The target is 1-(5-phosphoribosyl)-5-[(5-phosphoribosylamino)methylideneamino] imidazole-4-carboxamide isomerase from Pseudomonadota.

Target sequence: MLLIPAIDIKDGHCVRLRQGDLTSNITVFNTDPVAQARHWVELGAERLHLVDLDAARSGKPVNLSVIRKICSEFAEDVEIEVGGGMRTLERVGEVLDLGVDCVVIGTAAVKAPGFLHDVCSEYGGSVIVSLDAKDGMVMTDGWTKNTGHSATDLAKKFEGYGVDAILYTDISRDGMLTGCNVEATAELASQLSIPVIASGGIRDLDDIRKLLAVEDDGVTMAILGRSLYEGTLDFTQALDLVEATEAAKDNQANNEG

Starting minibinder: MSRSRSSDERDAEAMRLIRRYVARVARYGSGASDSILEALHRKLERRGYDSDEIQAYLERYFA

Predicted structure:
Amino acid sequence: MLLIPAIDIKDGHCVRLRQGDLTSNITVFNTDPVAQARHWVELGAERLHLVDLDAARSGKPVNLSVIRKICSEFAEDVEIEVGGGMRTLERVGEVLDLGVDCVVIGTAAVKAPGFLHDVCSEYGGSVIVSLDAKDGMVMTDGWTKNTGHSATDLAKKFEGYGVDAILYTDISRDGMLTGCNVEATAELASQLSIPVIASGGIRDLDDIRKLLAVEDDGVTMAILGRSLYEGTLDFTQALDLVEATEAAKDNQANNEG
Amino acid sequence: MSRSRSSDERDAEAMRLIRRYVARVARYGSGASDSILEALHRKLERRGYDSDEIQAYLERYFA
Repeated sequence: MLLIPAIDIKDGHCVRLRQGDLTSNITVFNTDPVAQARHWVELGAERLHLVDLDAARSGKPVNLSVIRKICSEFAEDVEIEVGGGMRTLERVGEVLDLGVDCVVIGTAAVKAPGFLHDVCSEYGGSVIVSLDAKDGMVMTDGWTKNTGHSATDLAKKFEGYGVDAILYTDISRDGMLTGCNVEATAELASQLSIPVIASGGIRDLDDIRKLLAVEDDGVTMAILGRSLYEGTLDFTQALDLVEATEAAKDNQANNEG
Repeated sequence: MSRSRSSDERDAEAMRLIRRYVARVARYGSGASDSILEALHRKLERRGYDSDEIQAYLERYFA
């Protein structure tokens, strides 16, 4: 399983949103997102998830220089994915030209599926769609509007367009002590031929163990955010758990042969 | 001194990028290999490799 540290960028700084709210409680964690990226890469990250919060809100690409610096330093060593403000082919092309490996498309994928289809036609292999769901129904507008579309039905449609992976968040578990909705994430993944990226509510090593148990269903990646910055999850310990689980599978296969 | 991006440095960069994208195919499944290869080509082209260089590196990797 690939563990992916997240870096949220606002006004050129690494920030942490309390409760996922763009309109209140923003904590500046690190004034230098490049230093934060270096920290994760030095700890052994193989992929980084960057969120441009300013572009997500305004559609304007105010953090391109920061993203370019991260790519210039690290894109040979790690994969980089960027979300926020992916609303036009021009924006997608501009971000990929910085050295980004994948773009993450959220609301625009749901509201403008013709645009998503065009992105997949031009940039296949570099396209992730994020779906935020409550009780299996896709939500938009900061989780305030139920679209009336099931996450499974939209994910299958997007798979048919050539989307490379689904980033899935069950928002009903967000901010709760129950952690990530591993069961719903695995159920979605079992119905697709493309991988699912688990996101939201990953608290500790026990949540990582639960995700590892469903990797064969197609849950092959996980984004780690709040828990890394709050210290409830140690990134090196999470990587060690993944490595130990893979080693145990290899030893079990050898012993059975 | 060294001319920036010597042939050895370019070789190492290209092979590292190919290894990473091949690992991505394994994670995404064999059905994704064509689209991920297209993404790899775009990545290498952005880094200044031409089509003949990319083909040569791919042949070397899979030899």

All structures and binding outcomes here are computed predictions, not measurements.

## Mutant 1

Binder Arg20 hydrogen-bonds to the target backbone at Ala75, Glu76 and Val78, while binder Tyr28 hydrogen-bonds to target Arg47 and lies against Asp164, Ala165, Pro195 and Met221. What do R20K and Y28R do?

They bring a large predicted loss, with no reliable binding pose. Lysine offers fewer hydrogen bonds, and a new arginine may repel target Arg47.

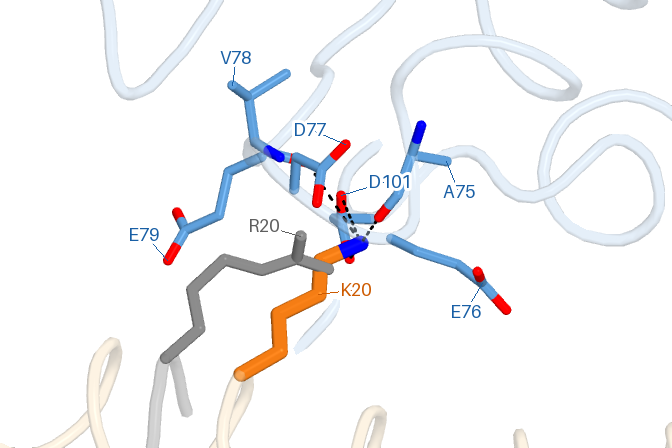
R20K near target Ala75 to Glu79, with the old side chain gray, the new one orange and target residues blue. These views use one predicted model apiece and draw its polar contacts as dashes; the description keeps to bonds found in a majority of the models.

## Mutant 2

Binder Glu13 sits against the like-charged target Glu76. Binder Arg27 touches target Leu2 and Met221 and pairs with Glu79, close to Arg47. How do E13L and R27M fare?

Computed binding falls steeply, and no dependable pose emerges. Losing the salt bridge may hurt, but two like-charge encounters also go, so the cause is unclear.

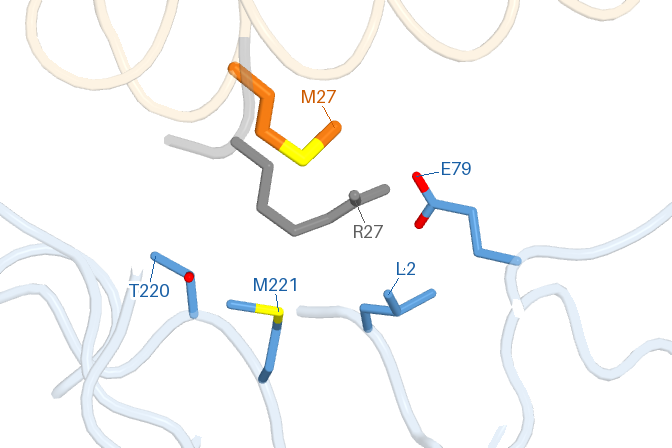
R27M, overlaid on the incumbent's pose, near target Leu2, Glu79 and Met221.

## Mutant 3

Binder Ala26 has no lasting target contact, and Arg27 still bridges to target Glu79 beside Leu2 and Met221. What follows from A26E and R27V?

The modelled interface improves, making this the incumbent. Binder Val27 retains the Leu2 and Met221 contacts, and its backbone hydrogen-bonds to target Thr220. Binder Tyr28 now also rests on target Arg47, while Glu26 makes no steady contact. A compact, uncharged residue plausibly suits this hydrophobic patch, though neither mutation is tested alone.

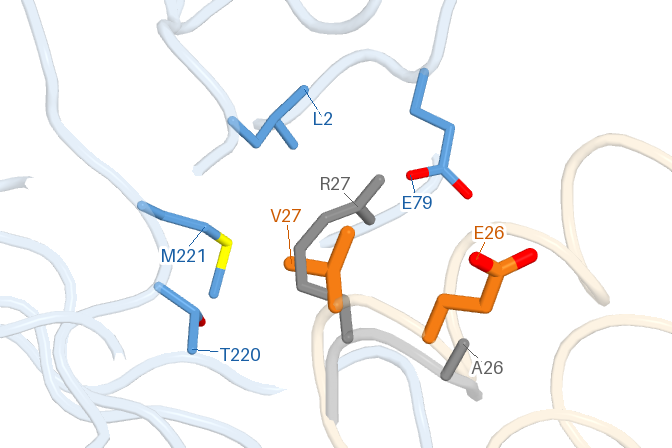
R27V and A26E, with target Leu2, Glu79, Thr220 and Met221.

## Mutant 4

Binder Arg24, near target Arg47, forms a salt bridge with Glu79 and a hydrogen bond to the Gly125 backbone. Binder Glu38 grazes target Gly124. What happens with R24L and E38P?

The pair is predicted to be severely damaging, leaving no credible pose. Leucine cannot make arginine's polar bonds, and proline may distort the binder's second helix.

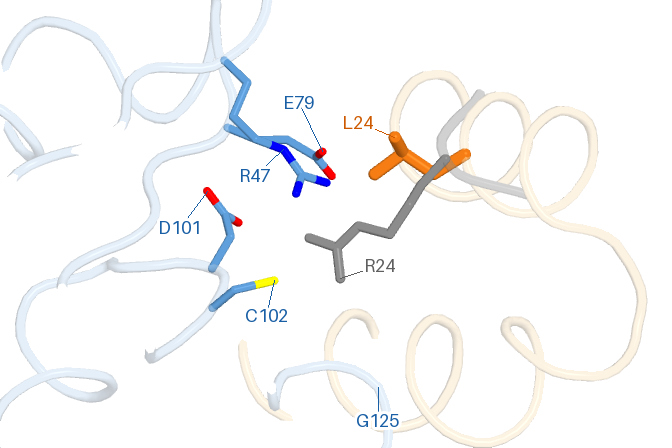
R24L, overlaid on the incumbent's pose, near target Arg47, Glu79 and Gly125.

## Mutant 5

Binder Val27 nestles against target Leu2 and Met221, while binder Lys43 pairs with target Asp101 and hydrogen-bonds to the Gly99 backbone. Where do V27I and K43A lead?

Computed binding goes far down, and the pose becomes uncertain. Isoleucine adds just one carbon, so losing lysine's two polar bonds seems the likelier cause.

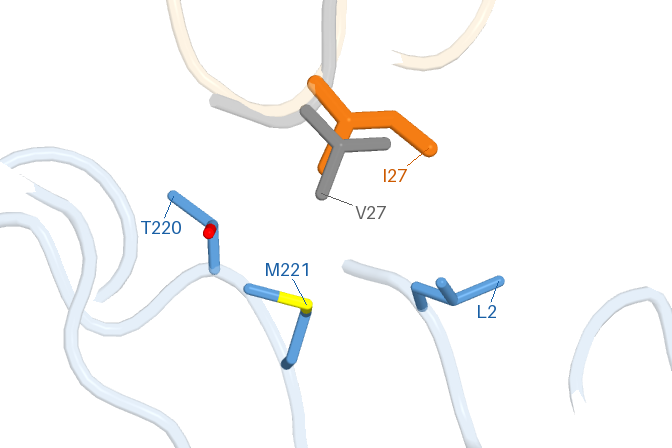
V27I, overlaid on the incumbent's pose, near target Leu2, Thr220 and Met221.

## Mutant 6

In the incumbent, binder Arg16 touches target Glu76 and pairs with Asp77, and binder Tyr28 lies between target Arg47 and Pro195. What comes of R16H and Y28R?

They are expected to reduce affinity greatly, and the binder finds no convincing placement. Histidine, shorter and mostly neutral, probably forfeits the salt bridge, while arginine again replaces the aromatic ring.

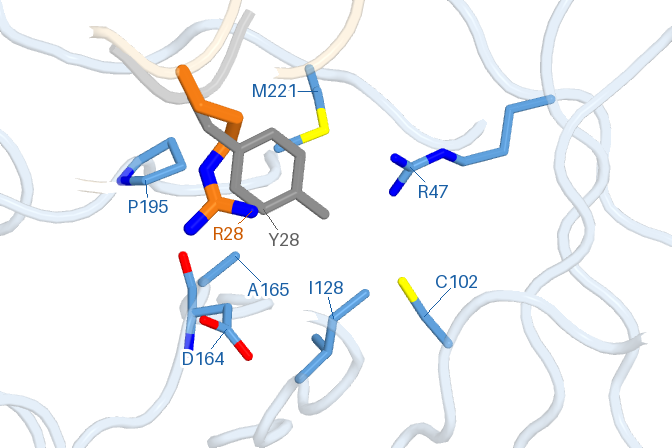
Y28R, overlaid on the incumbent's pose, near target Arg47, Asp164 and Pro195.

## Mutant 7

Binder Tyr28 provides both packing and a hydrogen bond to target Arg47, whereas binder Ser35 only brushes target Gly124, Gly125 and Asp164. How do Y28Q and S35R compare?

The modelled interface deteriorates sharply, with no trustworthy pose. Glutamine can hydrogen-bond but lacks the ring's broad surface, which may be what this site needs.

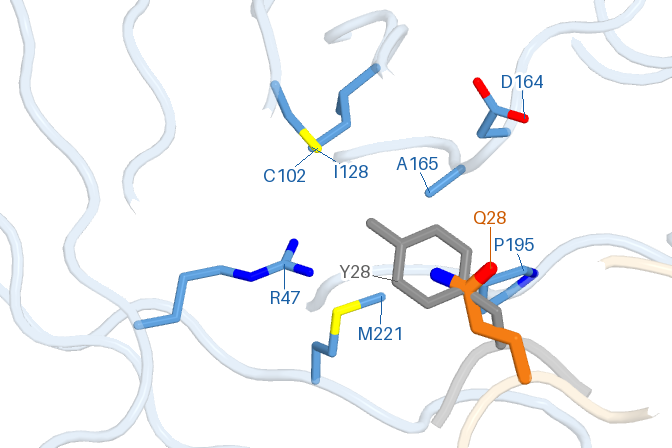
Y28Q, overlaid on the incumbent's pose, near target Arg47, Ala165 and Met221.

## Mutant 8

Binder Arg24 links target Glu79 and Gly125, and binder Arg46 lies on target Leu96 and pairs with Asp97. What is the effect of R24S and R46H?

A heavy predicted loss follows, without a settled pose. Both replacements are shorter and largely uncharged, so two salt bridges to this acidic surface probably vanish together.

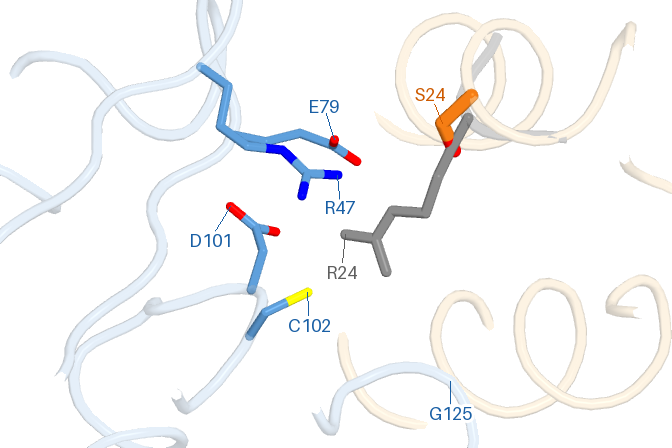
R24S, overlaid on the incumbent's pose, near target Arg47, Glu79 and Gly125.

## Mutant 9

Binder Tyr28 bonds to target Arg47, and binder Arg46 to target Asp97. What do Y28E and R46T bring?

Computed binding drops a long way, and no pose is well supported. Glutamate might attract target Arg47, but it surrenders the ring, and threonine cannot supply a salt bridge.

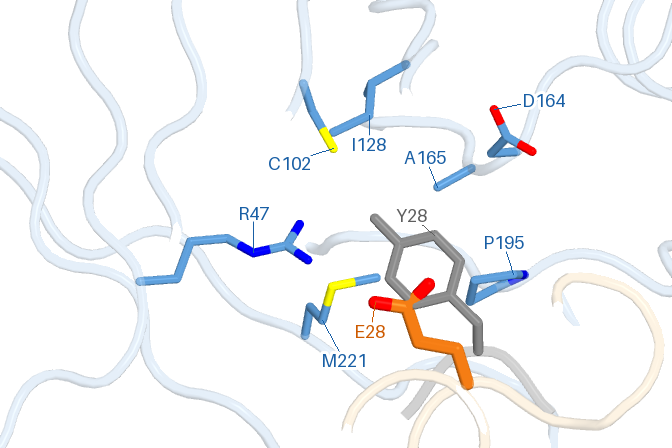
Y28E, overlaid on the incumbent's pose, near target Arg47, Asp164 and Pro195.

## Mutant 10

Binder Arg5 has no regular target partner. Binder Arg20 now hydrogen-bonds to the target Glu76 backbone and lies along Asp77, Val78 and Glu79. How do R5K and R20S perform?

The mutant is expected to reduce affinity drastically and lacks a reliable pose. R5K is conservative, so the likelier explanation is that serine is too small to cover this stretch.

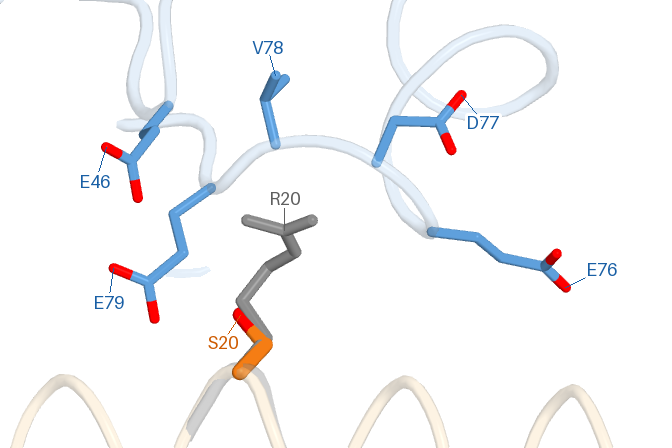
R20S near target Glu76, Asp77, Val78 and Glu79.

## Mutant 11

Binder Arg20 covers target Glu76 to Glu79, and binder Arg46 meets target Leu96 and Asp97. What results from R20A and R46T?

The predicted loss is large. The binder adopts a different pose in which neither new residue steadily touches the target. Shortening a contact on each helix probably leaves too little to hold the original arrangement.

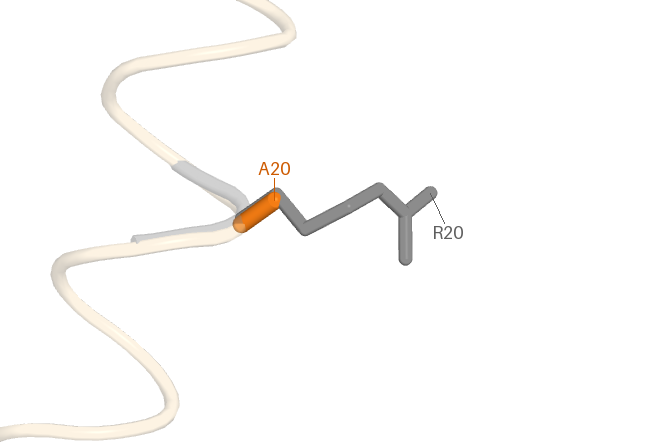
R20A, with the incumbent overlaid on the mutant's pose.

## Mutant 12

Binder Leu17 skims target Ala75 and Glu76, next to where binder Arg20 bonds to the target backbone. What do L17I and R20L do?

They produce a predicted gain and give a new incumbent. Binder Ile17 presses against target Glu76, Leu20 covers Glu76, Asp77 and Val78, and binder Arg24 adds packing against target Glu79. Position 20 thus need not be charged. Snug nonpolar contact may be what counts, since flexible lysine, serine and alanine all appear in losing mutants, though Ile17 could share the credit.

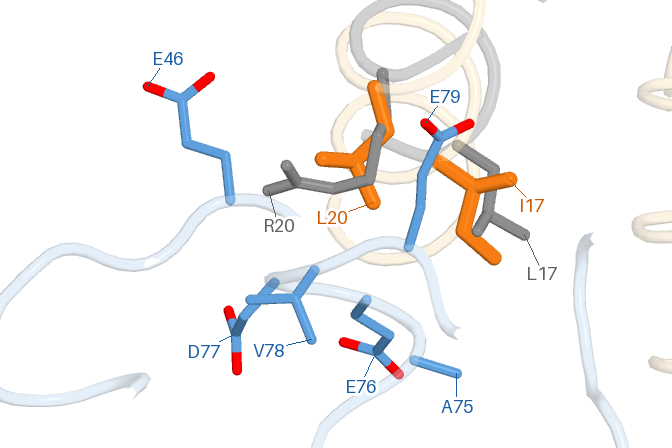
R20L and L17I near target Ala75 to Glu79.

## Mutant 13

Binder Tyr28 retains its broad contact around target Arg47, and binder Ser35 now hydrogen-bonds to target Asp164. How do Y28E and S35R fare?

They are predicted to be very damaging. Binder Glu28 forms a salt bridge with target Arg47, and binder Arg35 forms one with target Asp164. However, Glu28 lies near the like-charged target Glu79 and keeps only Pro195 as a packing partner. The new charge pairs apparently cannot make up for the ring.

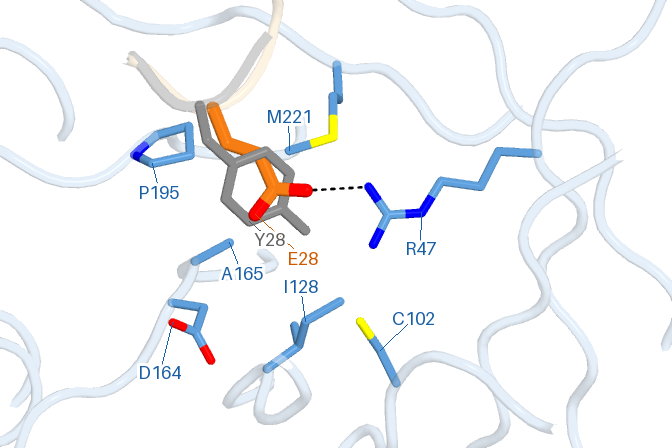
Y28E near target Arg47, Asp164, Pro195 and Met221.

## Mutant 14

Binder Glu38 hardly reaches target Gly124, and binder His41 has no persistent target contact. What follows from E38A and H41F?

Computed binding goes up, and this mutant becomes the incumbent. Ala38 still only grazes Gly124 and Phe41 has no steady partner, so contacts do not explain the gain. Alanine might stabilize the helix, or shedding a negative charge might help near an acidic surface.

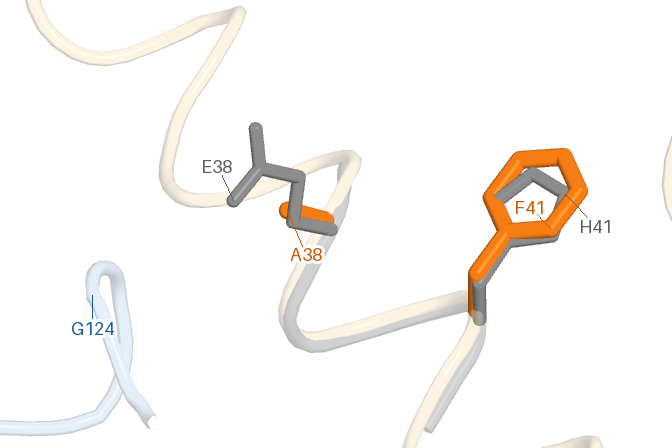
E38A and H41F, with target Gly124.

## Mutant 15

Binder Ala39 sits against target Gly125, and binder Arg47 forms a salt bridge with target Glu76. What happens with A39V and R47M?

The modelled interface deteriorates badly, leaving no dependable pose. Branched valine may crowd the target loop, and methionine removes the charge pair. Either could be responsible.

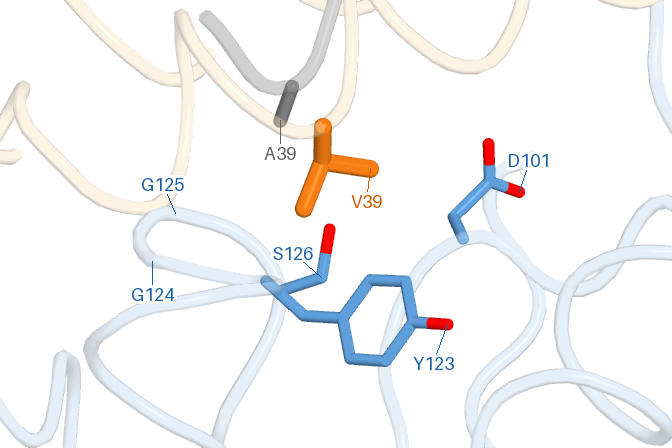
A39V, overlaid on the incumbent's pose, near target Gly124, Gly125 and Ser126.

## Mutant 16

Binder Tyr21 touches and hydrogen-bonds to target Asp101, while binder Val27 contacts target Leu2, Thr220 and Met221. Where do Y21H and V27F lead?

They are expected to reduce affinity substantially. Binder His21 bonds to target Glu79 instead, and Phe27 extends its contacts to target Met1. Some packing appears elsewhere, but binder Leu20, Arg24 and Tyr28 stop packing against target Glu76, Glu79 and Arg47, respectively. The bulkier ring or the switched hydrogen bond may shift the first helix.

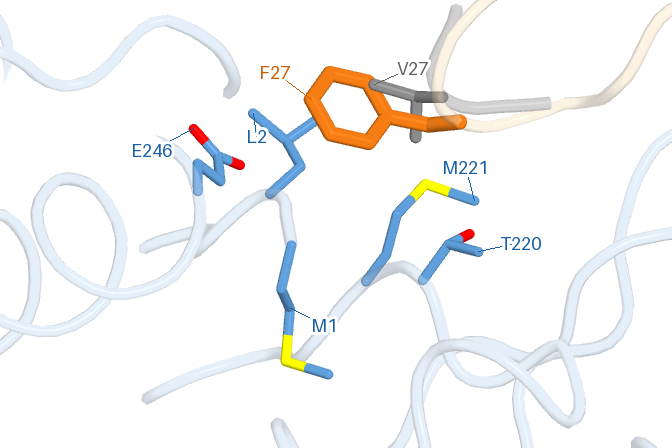
V27F near target Met1, Leu2, Thr220 and Met221.

## What the predictions favor

Mutant 14 is the best overall, a large predicted gain over the start. It carries L17I, R20L, A26E, R27V, E38A and H41F.

Final sequence: MSRSRSSDERDAEAMRIIRLYVARVEVYGSGASDSILAALFRKLERRGYDSDEIQAYLERYFA

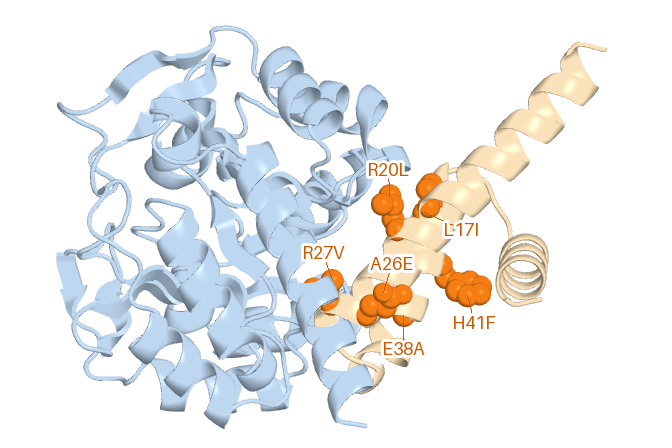
The final complex, with the target pale blue, the binder pale orange and side chains that differ from the start as orange spheres.

Because mutations come in pairs, single-position preferences remain inferences. On the binder's first helix, the predictions favor Ile17 and Leu20 against target Glu76 to Val78, compact Val27 on target Leu2 and Met221, and aromatic Tyr28 between target Arg47 and Pro195. On the second, they favor small Ala39 against target Gly125.

They also favor keeping long, positive side chains opposite the target's acids: binder Arg16 and Arg47 at Glu76, Arg24 at Glu79, Lys43 at Asp101 and Arg46 at Asp97. Binder Tyr21 adds a hydrogen bond to target Asp101, and the untested Arg42 bonds to target Tyr123, Gly124 and Ser126.

The changes to avoid, by these predictions, are replacing the ring at binder position 28 with a charged or amide side chain, shrinking position 20 to serine or alanine, stripping those positive charges and putting proline within a helix.